Substitutions in an antibody Fv against a bacterial monooxygenase

The target is an antibiotic biosynthesis monooxygenase from Alteromonadaceae, or possibly one domain of it, with this sequence: MYIVTVKFLINEGQMQAFMPAMLKQAEDSLSNEEACTVFDVAVSENNPNLVFLYEIYNSKADFEYHLETEHFKTFSDRVGPLVADKQVECFHLQK

The site is mainly a helical stretch from K60 to D77, rich in charged side chains, together with nearby strand residues such as K86, V88 and C90. Every structure and effect described here is predicted, and none rests on a measurement.

The starting binder is this antibody Fv: VH: QVQLVESGGGVVQPGRSLRLSCAASGFDFEDHNIHWVRQAPGKGLEWVAVISGGGDRQYSVDSVKGRFTISRDNSKNTLFLQMNSLRAEDTAVYYCAKRGLDPEEMLGLAVWGQGTTVTVSS VL: QSVLTQPPSVSAAPGQKVTISCSGSSSIIDKSFISWYQQLPGTAPKLLIYDDNKRASGIPDRFSGSKSGTSTTLGITGLQTGDEADYYCGTWDDKKKRRVFGGGTKLTVL

Modelled complex:
């Protein structure tokens, strides 16, 4: 199991455009990728412009495939202008 | 160090078979989708096939479907290309290639072997 | 037949700049991330640019990638004689489950 975490810092005033696209990407990933088993989207308690993703794939190779999907490219292009910063961390699940 | 090394190329007659190998080292082989890309003499790059990390998904270019089979043995860190019913137009240098190790970046094909040459001539 | 179209050749003098275009259908260009490769004579291809405009590790900043509309471009400034090579664009066509490359562009440094 391969865990991917993402933190998006959203530009001021852009959350209304960002969140619908983010939720669609989560749904597309879960419905179109058999190997994507978890895709959680959360907003920070202390910063309403900070969004956290928690994603699980069967393997790193399955995350590699996710990055080449049309639905990921569509999402990436739509939200790119809305995002001030993006941080990605990846982990191999041990328990 | 991350490395891919192809082998098994040679000179064969049309209609014959050849099996290419790609030995991998320096990374967790099962974590990566691996590609075969070929280049005919004096020509450009042509993608041939890809196999998923677990081996459960394989895709190939239409011109080789039914003739070439991509496979992997994760216990031996080895990728294979079984080439049957070879034609003159399959003459090329064959590379194995994969994306980079950086898990957060969407790298193109960052790691290439040196290639192995297949010549199909009568 | 190449799905991605590149000019067959370009040339410029040392120190100058050159651009190499890569065009295709909107269903490919708009739906995928473009990468660029350099192939020196007698060697395997080398990744220059990934994700449309990001430089691969160790690639000098005189190499750049850009995308505008349905076309993508590799830019090379401060041309050196060692830049003389073949250049390819490439991407994953997710709809057809295949990787495609442009036909290649030979860069001559005069």
């Amino acid at each position: 199991m391969y865990i991917v975490t993402v933190k998006f810092l959203i530009n001021e005033g852009q959350m209304q455009a960002f969140m619908p696209a983010m939720l669609k990407q989560a749904e597309d990933s879960l419905s179109n990728e058999e190997a994507c088993t978890v895709f959680d989207v959360a907003v920070s308690e202390n910063n309403p412009n900070l969004v956290f993703l928690y994603e699980i794939y069967n393997s790193k190779a399955d995350f590699e495939y996710h990055l080449e999907t049309e639905h990921f490219k569509t999402f990436s292009d739509r939200v790119g202008p809305l995002v001030a910063d993006k941080q990605v961390e990846c982990f191999h699940l041990q328990k | 160090q991350v490395q891919l090394v192809e082998s098994g190329g040679g000179v064969v007659q049309p209609g014959r078979s050849l099996r290419l190998s790609c030995a991998a080292s320096g990374f967790d082989f099962e974590d990566h989708n691996i590609h075969w890309v070929r280049q005919a003499p004096g020509k450009g790059l042509e993608w041939v096939a890809v196999i998923s990390g677990g081996g459960d998904r394989q895709y190939s270019v239409d011109s080789v479907k039914g003739r070439f089979t991509i496979s992997r043995d994760n216990s031996k860190n080895t990728l294979f290309l079984q080439m049957n019913s070879l034609r003159a137009e399959d003459t090329a240098v064959y590379y194995c290639a994969k994306r980079g190790l950086d898990p957060e970046e969407m790298l193109g094909l960052a790691v290439w072997g040196q290639g192995t040459t297949v010549t199909v001539s009568s | 037949q190449s799905v991605l179209t590149q000019p067959p050749s370009v040339s410029a003098a040392p120190g100058q700049k050159v651009t190499i275009s890569c065009s295709g259908s909107s269903s490919i260009i708009d739906k995928s991330f473009i990468s660029w490769y350099q192939q020196l004579p007698g060697t395997a291809p080398k990744l220059l640019i990934y994700d449309d405009n990001k430089r691969a590790s160790g690639i000098p900043d005189r190499f750049s990638g850009s995308k505008s509309g349905t076309s993508t471009t590799l830019g090379i400034t401060g041309l050196q004689t060692g830049d003389e090579a073949d250049y390819y664009c490439g991407t994953w066509d997710d709809k057809k489950k295949r990787r495609v490359f442009g036909g290649g562009t030979k860069l001559t440094v005069l």

Numbering runs sequentially along each chain. Binder residues are marked VH or VL, and unmarked residues belong to the target. Initially, VH meets K60, A61, E64, E68 and the strand, while VL covers Y65 and much of the stretch from E68 to K73. Each variant is compared with the parent sequence, meaning the best design so far.

If VH D102S is introduced, the predicted verdict for binding is no real change. Neither aspartate nor serine keeps a lasting contact with the target from this CDR-H3 position, so removing the charge seems to matter little in the loop as it stands. The substitution is not kept.

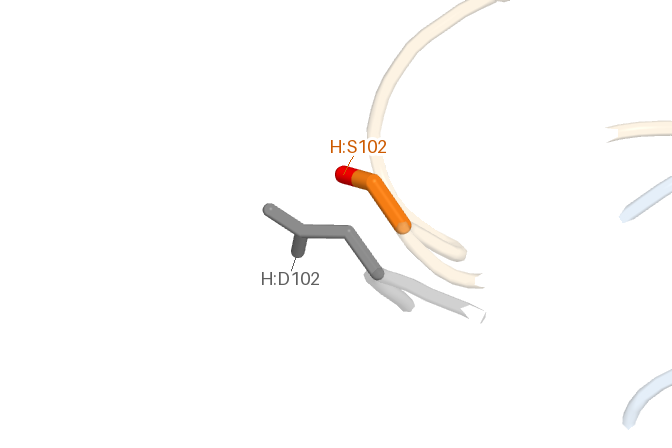
VH D102S, with no target residue near enough to draw; close-ups show the old side chain in gray, the new one in orange and any target residues in blue. Throughout, dashed lines are the polar contacts of just the one model drawn; only those that persist from model to model count as bonds in the text.

VL D30E/N53S gives a binder likely on par with the parent sequence. VL D30, in CDR-L1, only grazes K73 and D77, and the longer glutamate does the same. VL position 53, in CDR-L2, has no stable partner before or after. Neither substitution is carried forward.

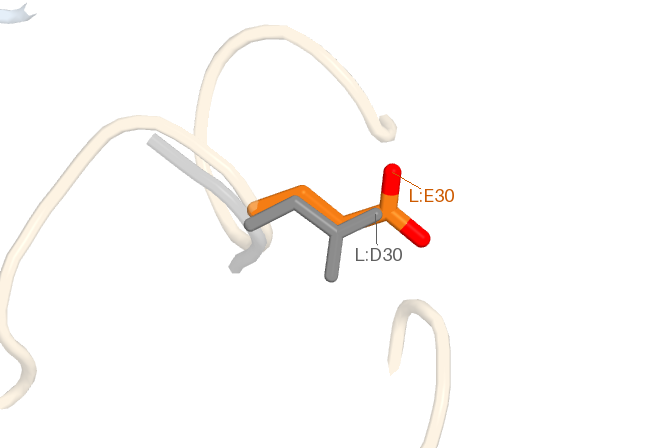
VL D30E, with no target residue close enough to show.

The binder is changed by VH R99Y, and no net effect on binding is predicted. This CDR-H3 arginine rests against E64 and E68 and forms a salt bridge with E68. Tyrosine lies against the same glutamates and offers E68 a hydrogen bond instead. The trade looks even, suggesting that a positive charge is dispensable here. The parent sequence stays.

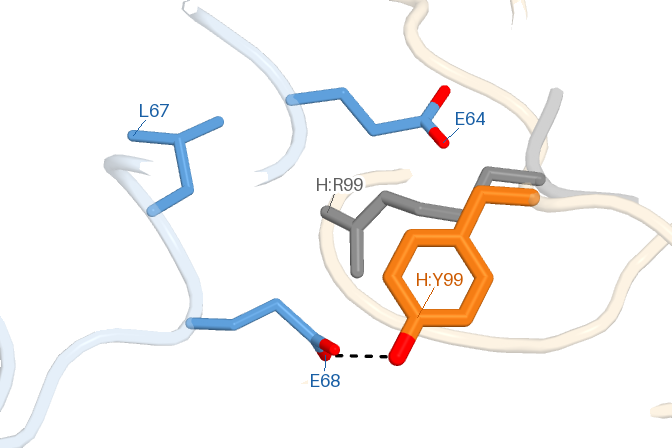
VH R99Y beside target E64, L67 and E68.

In the VL D94Y variant, the predicted interaction with the target is greatly weakened. The CDR-L3 aspartate fits against T69 and E70 and hydrogen-bonds to the E70 backbone. With tyrosine, the binder cannot be placed reliably, so its new contacts are unknown. A bulky ring probably cannot replace a short polar group so close to the target backbone. Aspartate is retained.

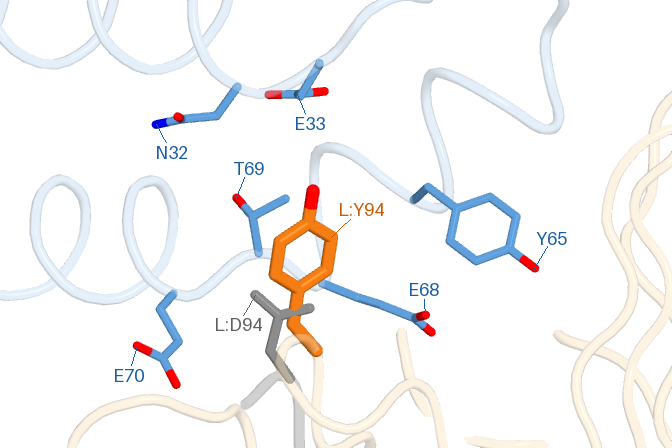
VL D94Y with target N32, E33, Y65, E68, T69 and E70.

When VH N33M/VL D30E is modeled, the complex is destabilized. VH N33, in CDR-H1, touches A61 and hydrogen-bonds to its backbone. Methionine contacts A61 and Y65 but gives up that bond, while VL E30 still only skims K73 and D77. A hydrogen bond also appears between VL D94 and Y65. The lost backbone bond is a plausible cause, although the methionine is not tested alone. Both substitutions are dropped.

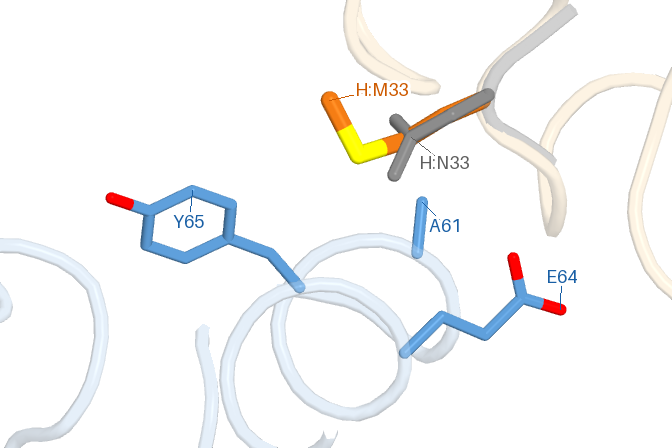
VH N33M with target A61, E64 and Y65.

VH D31W appears to compromise predicted binding severely. This CDR-H1 aspartate lies against K60, and its backbone hydrogen-bonds to the backbone of A61. Tryptophan yields no trustworthy arrangement of the complex. A bond between backbones requires a close approach, which a large hydrophobic side chain may disturb. The parent sequence stands.

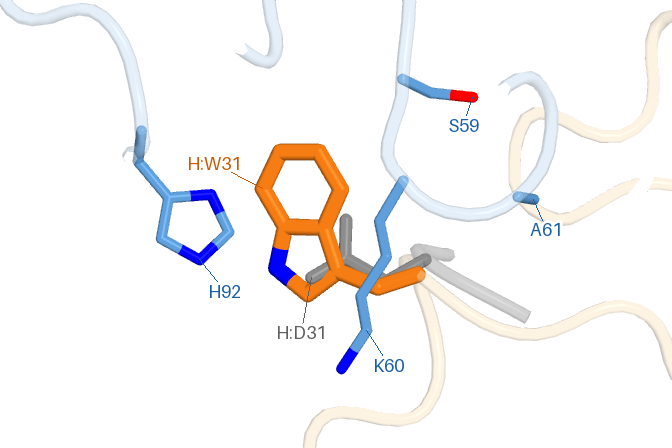
VH D31W with target S59, K60, A61 and H92.

If VH H32F is introduced, binding is expected to stay about the same. The CDR-H1 histidine brushes K60, A61 and E64, and phenylalanine brushes just A61 and E64. Nearby, VH N33 gains contact with E64, but VH R99 comes close to the similarly charged K60. These effects may cancel, and the substitution is not adopted.

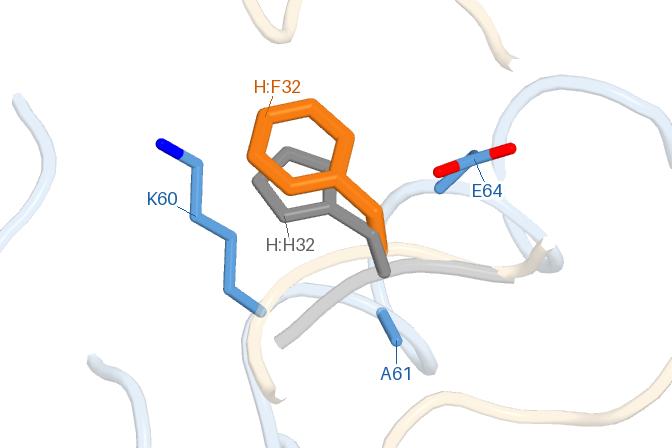
VH H32F with target K60, A61 and E64.

VH L101D/P103V makes what is predicted to be a better binder than the parent sequence. In CDR-H3, the backbone hydrogen bond from VH L101 to K60 gives way to a glancing contact by aspartate. VH P103 rests on C90, whereas valine finds no steady partner. These contacts do not explain the gain. An acid near K60 may help, as may freeing the loop from proline, but the pair shares the credit. This variant becomes the parent sequence.

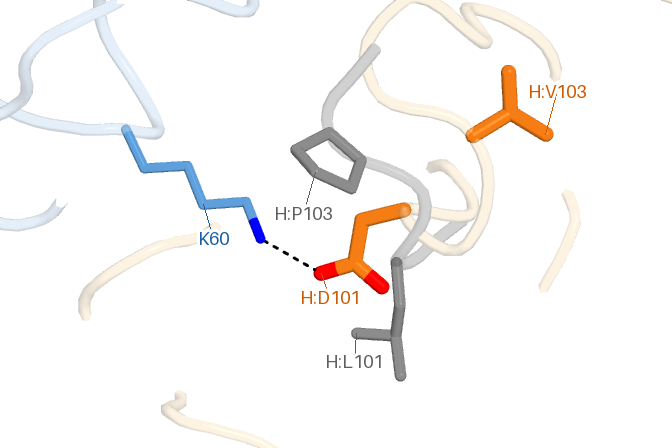
VH L101D/P103V near target K60, with the old binder laid onto the new pose.

The binder is changed by VH R99L, and what follows is enhanced predicted binding. In the current parent sequence, the arginine leans on E64 and forms its salt bridge there. Leucine lies against both E64 and E68, and VH N33 gains a hydrogen bond to E64. As with the earlier tyrosine, charge seems unnecessary. The more compact leucine may cover the glutamates' methylene groups while leaving room for a polar neighbor. It is carried forward.

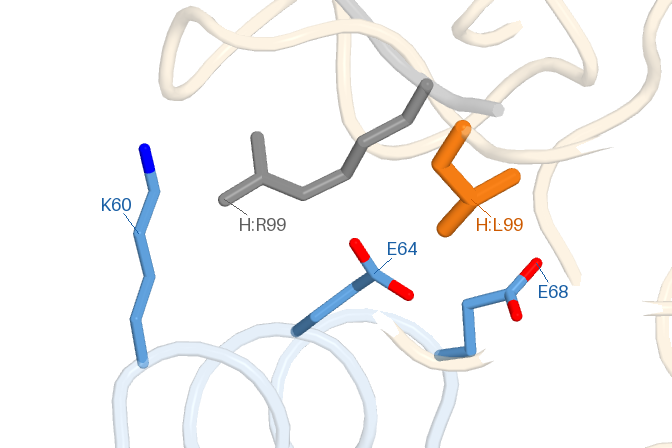
VH R99L with target K60, E64 and E68.

In the VL S32R variant, the modeled interaction is weakened. The CDR-L1 serine makes only faint contact with K73. Arginine reaches E70 and forms a salt bridge, but VL D94 stops resting against that glutamate. A new ion pair can apparently cost more than it brings when it disturbs an existing fit. Serine stays.

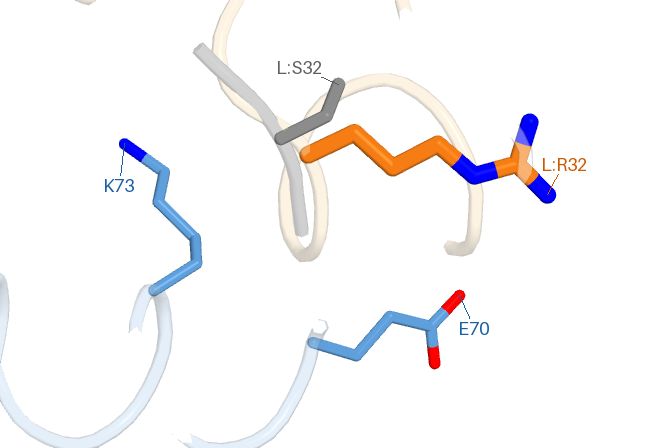
VL S32R with target E70 and K73.

When VH D102S is modeled in the altered CDR-H3, the complex is stabilized. Aspartate still has no lasting contact, but serine now settles against F63 and E64. The gain comes despite the loss of hydrogen bonds from VH H32 to E64 and from VL D94 to Y65. The intervening substitutions probably let a small neutral residue approach E64, which would repel an acid. A substitution that is neutral in one setting can thus help in another. Serine joins the parent sequence.

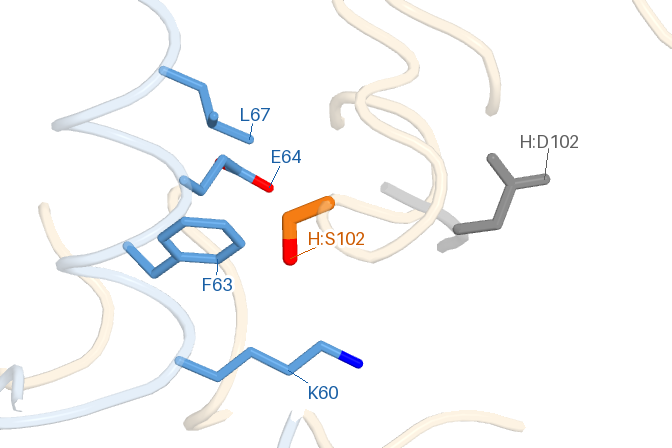
VH D102S with target K60, F63, E64 and L67, the old binder laid onto the new pose.

VH D101L, which restores the original leucine, appears to compromise computed binding. The aspartate by now forms a salt bridge with K60, whereas leucine merely skims K60, E64 and L67. VH S102 also loses its fit against F63 and E64, although VH H32 regains its bond to E64. This single change isolates the value of aspartate in the present loop, where it probably both pairs with K60 and positions its neighbor. Aspartate is kept.

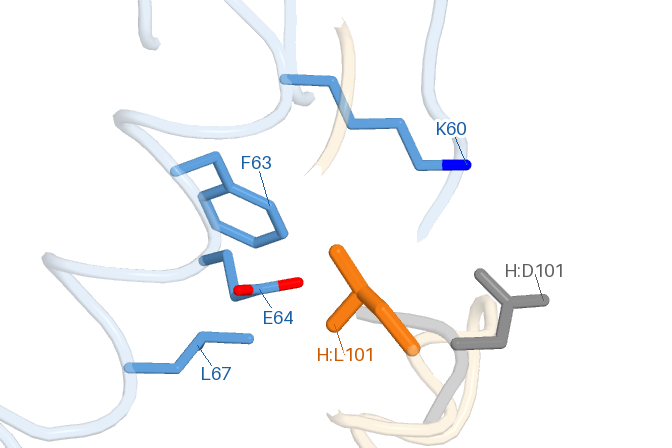
VH D101L with target K60, F63, E64 and L67.

If VL W92Y/R99S is introduced, the predicted verdict is a large impairment of binding. Both CDR-L3 residues engage E68, tryptophan by lying against it and arginine through a salt bridge. Tyrosine keeps contact with E68 and adds Y65, but serine has no stable partner. VH L107 also loses E68, while VL D94 regains its bond to Y65. Leaving E68 without its countercharge is a likely cost, though the substitutions are not tested separately. Neither is kept.

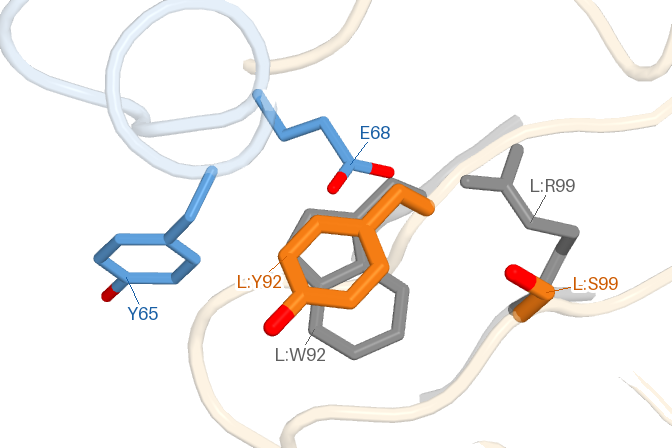
VL W92Y/R99S with target Y65 and E68.

VH A110G/VL D30E is expected to give a far poorer binder than the parent sequence. VH position 110, in CDR-H3, holds no steady contact as either residue, and VL position 30 remains at the fringe of K73 and D77. The changes are indirect: VH N33 loses its bond to E64, VH L99 leaves E68 and VH S102 leaves F63. Bonds from VH H32 to E64 and VL D94 to Y65 return. Glycine may loosen CDR-H3, since VL D30E is tolerated in an earlier pairing, but this remains an inference. The variant is set aside.

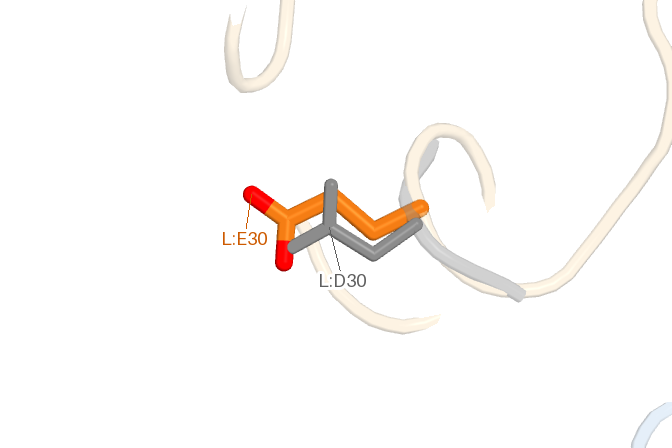
VL D30E, with no target residue within drawing range.

The binder is changed by VH G53K, and a steep fall in predicted binding follows. This CDR-H2 glycine lightly touches A61, and with lysine no dependable binding geometry emerges. There may simply be no room for a long side chain near the start of the helix. Glycine remains.

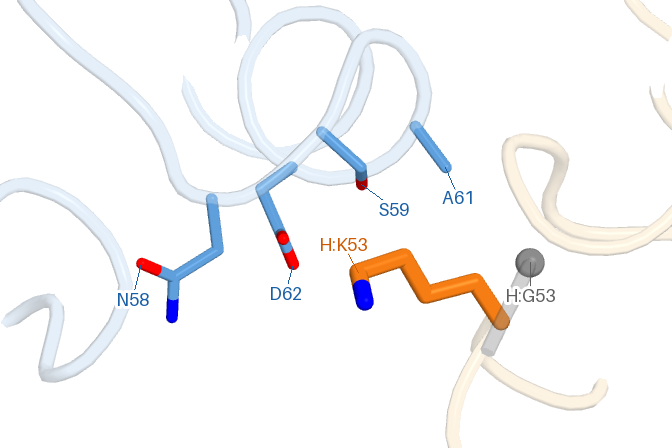
VH G53K with target N58, S59, A61 and D62.

In the VH D31L variant, the computed interaction is greatly weakened. Where aspartate sits against K60 and bonds backbone to backbone with A61, leucine leaves the binder's placement uncertain. Leucine is much smaller than tryptophan and also fares badly, so bulk alone is an unlikely explanation. The position seems to favor a short polar residue, perhaps specifically an acid beside K60. The parent sequence is unchanged.

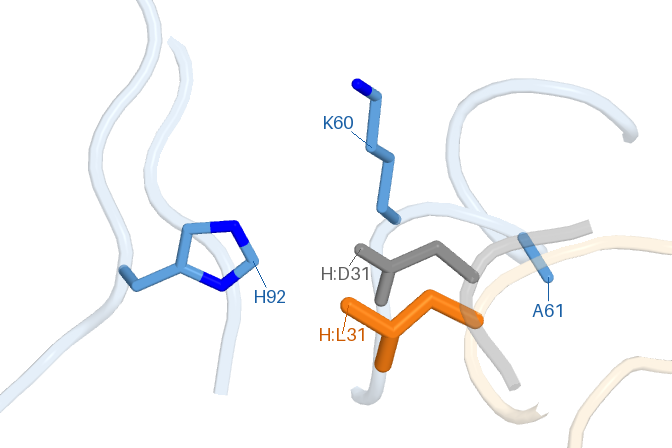
VH D31L with target K60, A61 and H92, the variant laid onto the earlier design's pose.

The best design overall carries VH R99L/L101D/D102S/P103V, all in CDR-H3. It is predicted to bind far better than the starting design, and its interface is modeled with confidence. Its sequence is: VH: QVQLVESGGGVVQPGRSLRLSCAASGFDFEDHNIHWVRQAPGKGLEWVAVISGGGDRQYSVDSVKGRFTISRDNSKNTLFLQMNSLRAEDTAVYYCAKLGDSVEEMLGLAVWGQGTTVTVSS VL: QSVLTQPPSVSAAPGQKVTISCSGSSSIIDKSFISWYQQLPGTAPKLLIYDDNKRASGIPDRFSGSKSGTSTTLGITGLQTGDEADYYCGTWDDKKKRRVFGGGTKLTVL

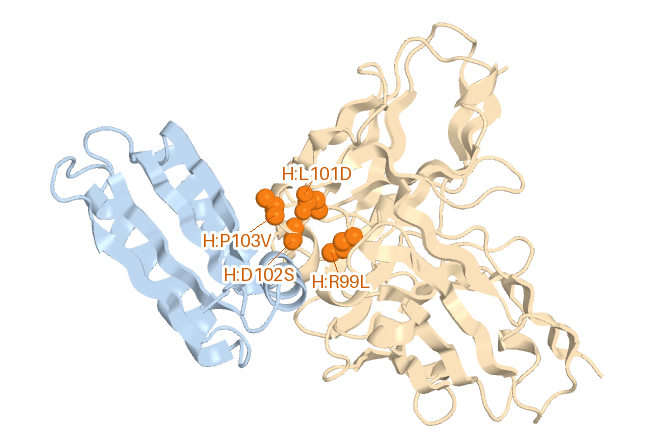
The whole final complex, with the target in pale blue, the binder in pale orange and the side chains that differ from the start as orange spheres.

Against this target, the predictions favor a CDR-H3 that fits closely along the helix: a compact hydrophobic residue at VH 99 against E64 and E68, an acid at VH 101 for K60, and a small neutral residue at VH 102 against F63 and E64. In that arrangement VH V103 reaches C90, VH E105 pairs with K86 and VH L107 covers L67 and E68. Salt bridges from VH R57 to D62 and VL D52 to K73 are also present, though untested by substitution.

Around this loop, the predictions favor short polar residues that meet the target backbone, with VH D31 and VH N33 at A61 and VL D94 at E70, and they favor keeping VL W92 and VL R99 together at E68. They argue against hydrophobic replacements at VH 31 or VH 101, an aromatic ring at VL 94, and long basic side chains at VH 53 or VL 32. Methionine at VH 33 and glycine at VH 110, each seen only alongside another substitution, also call for caution.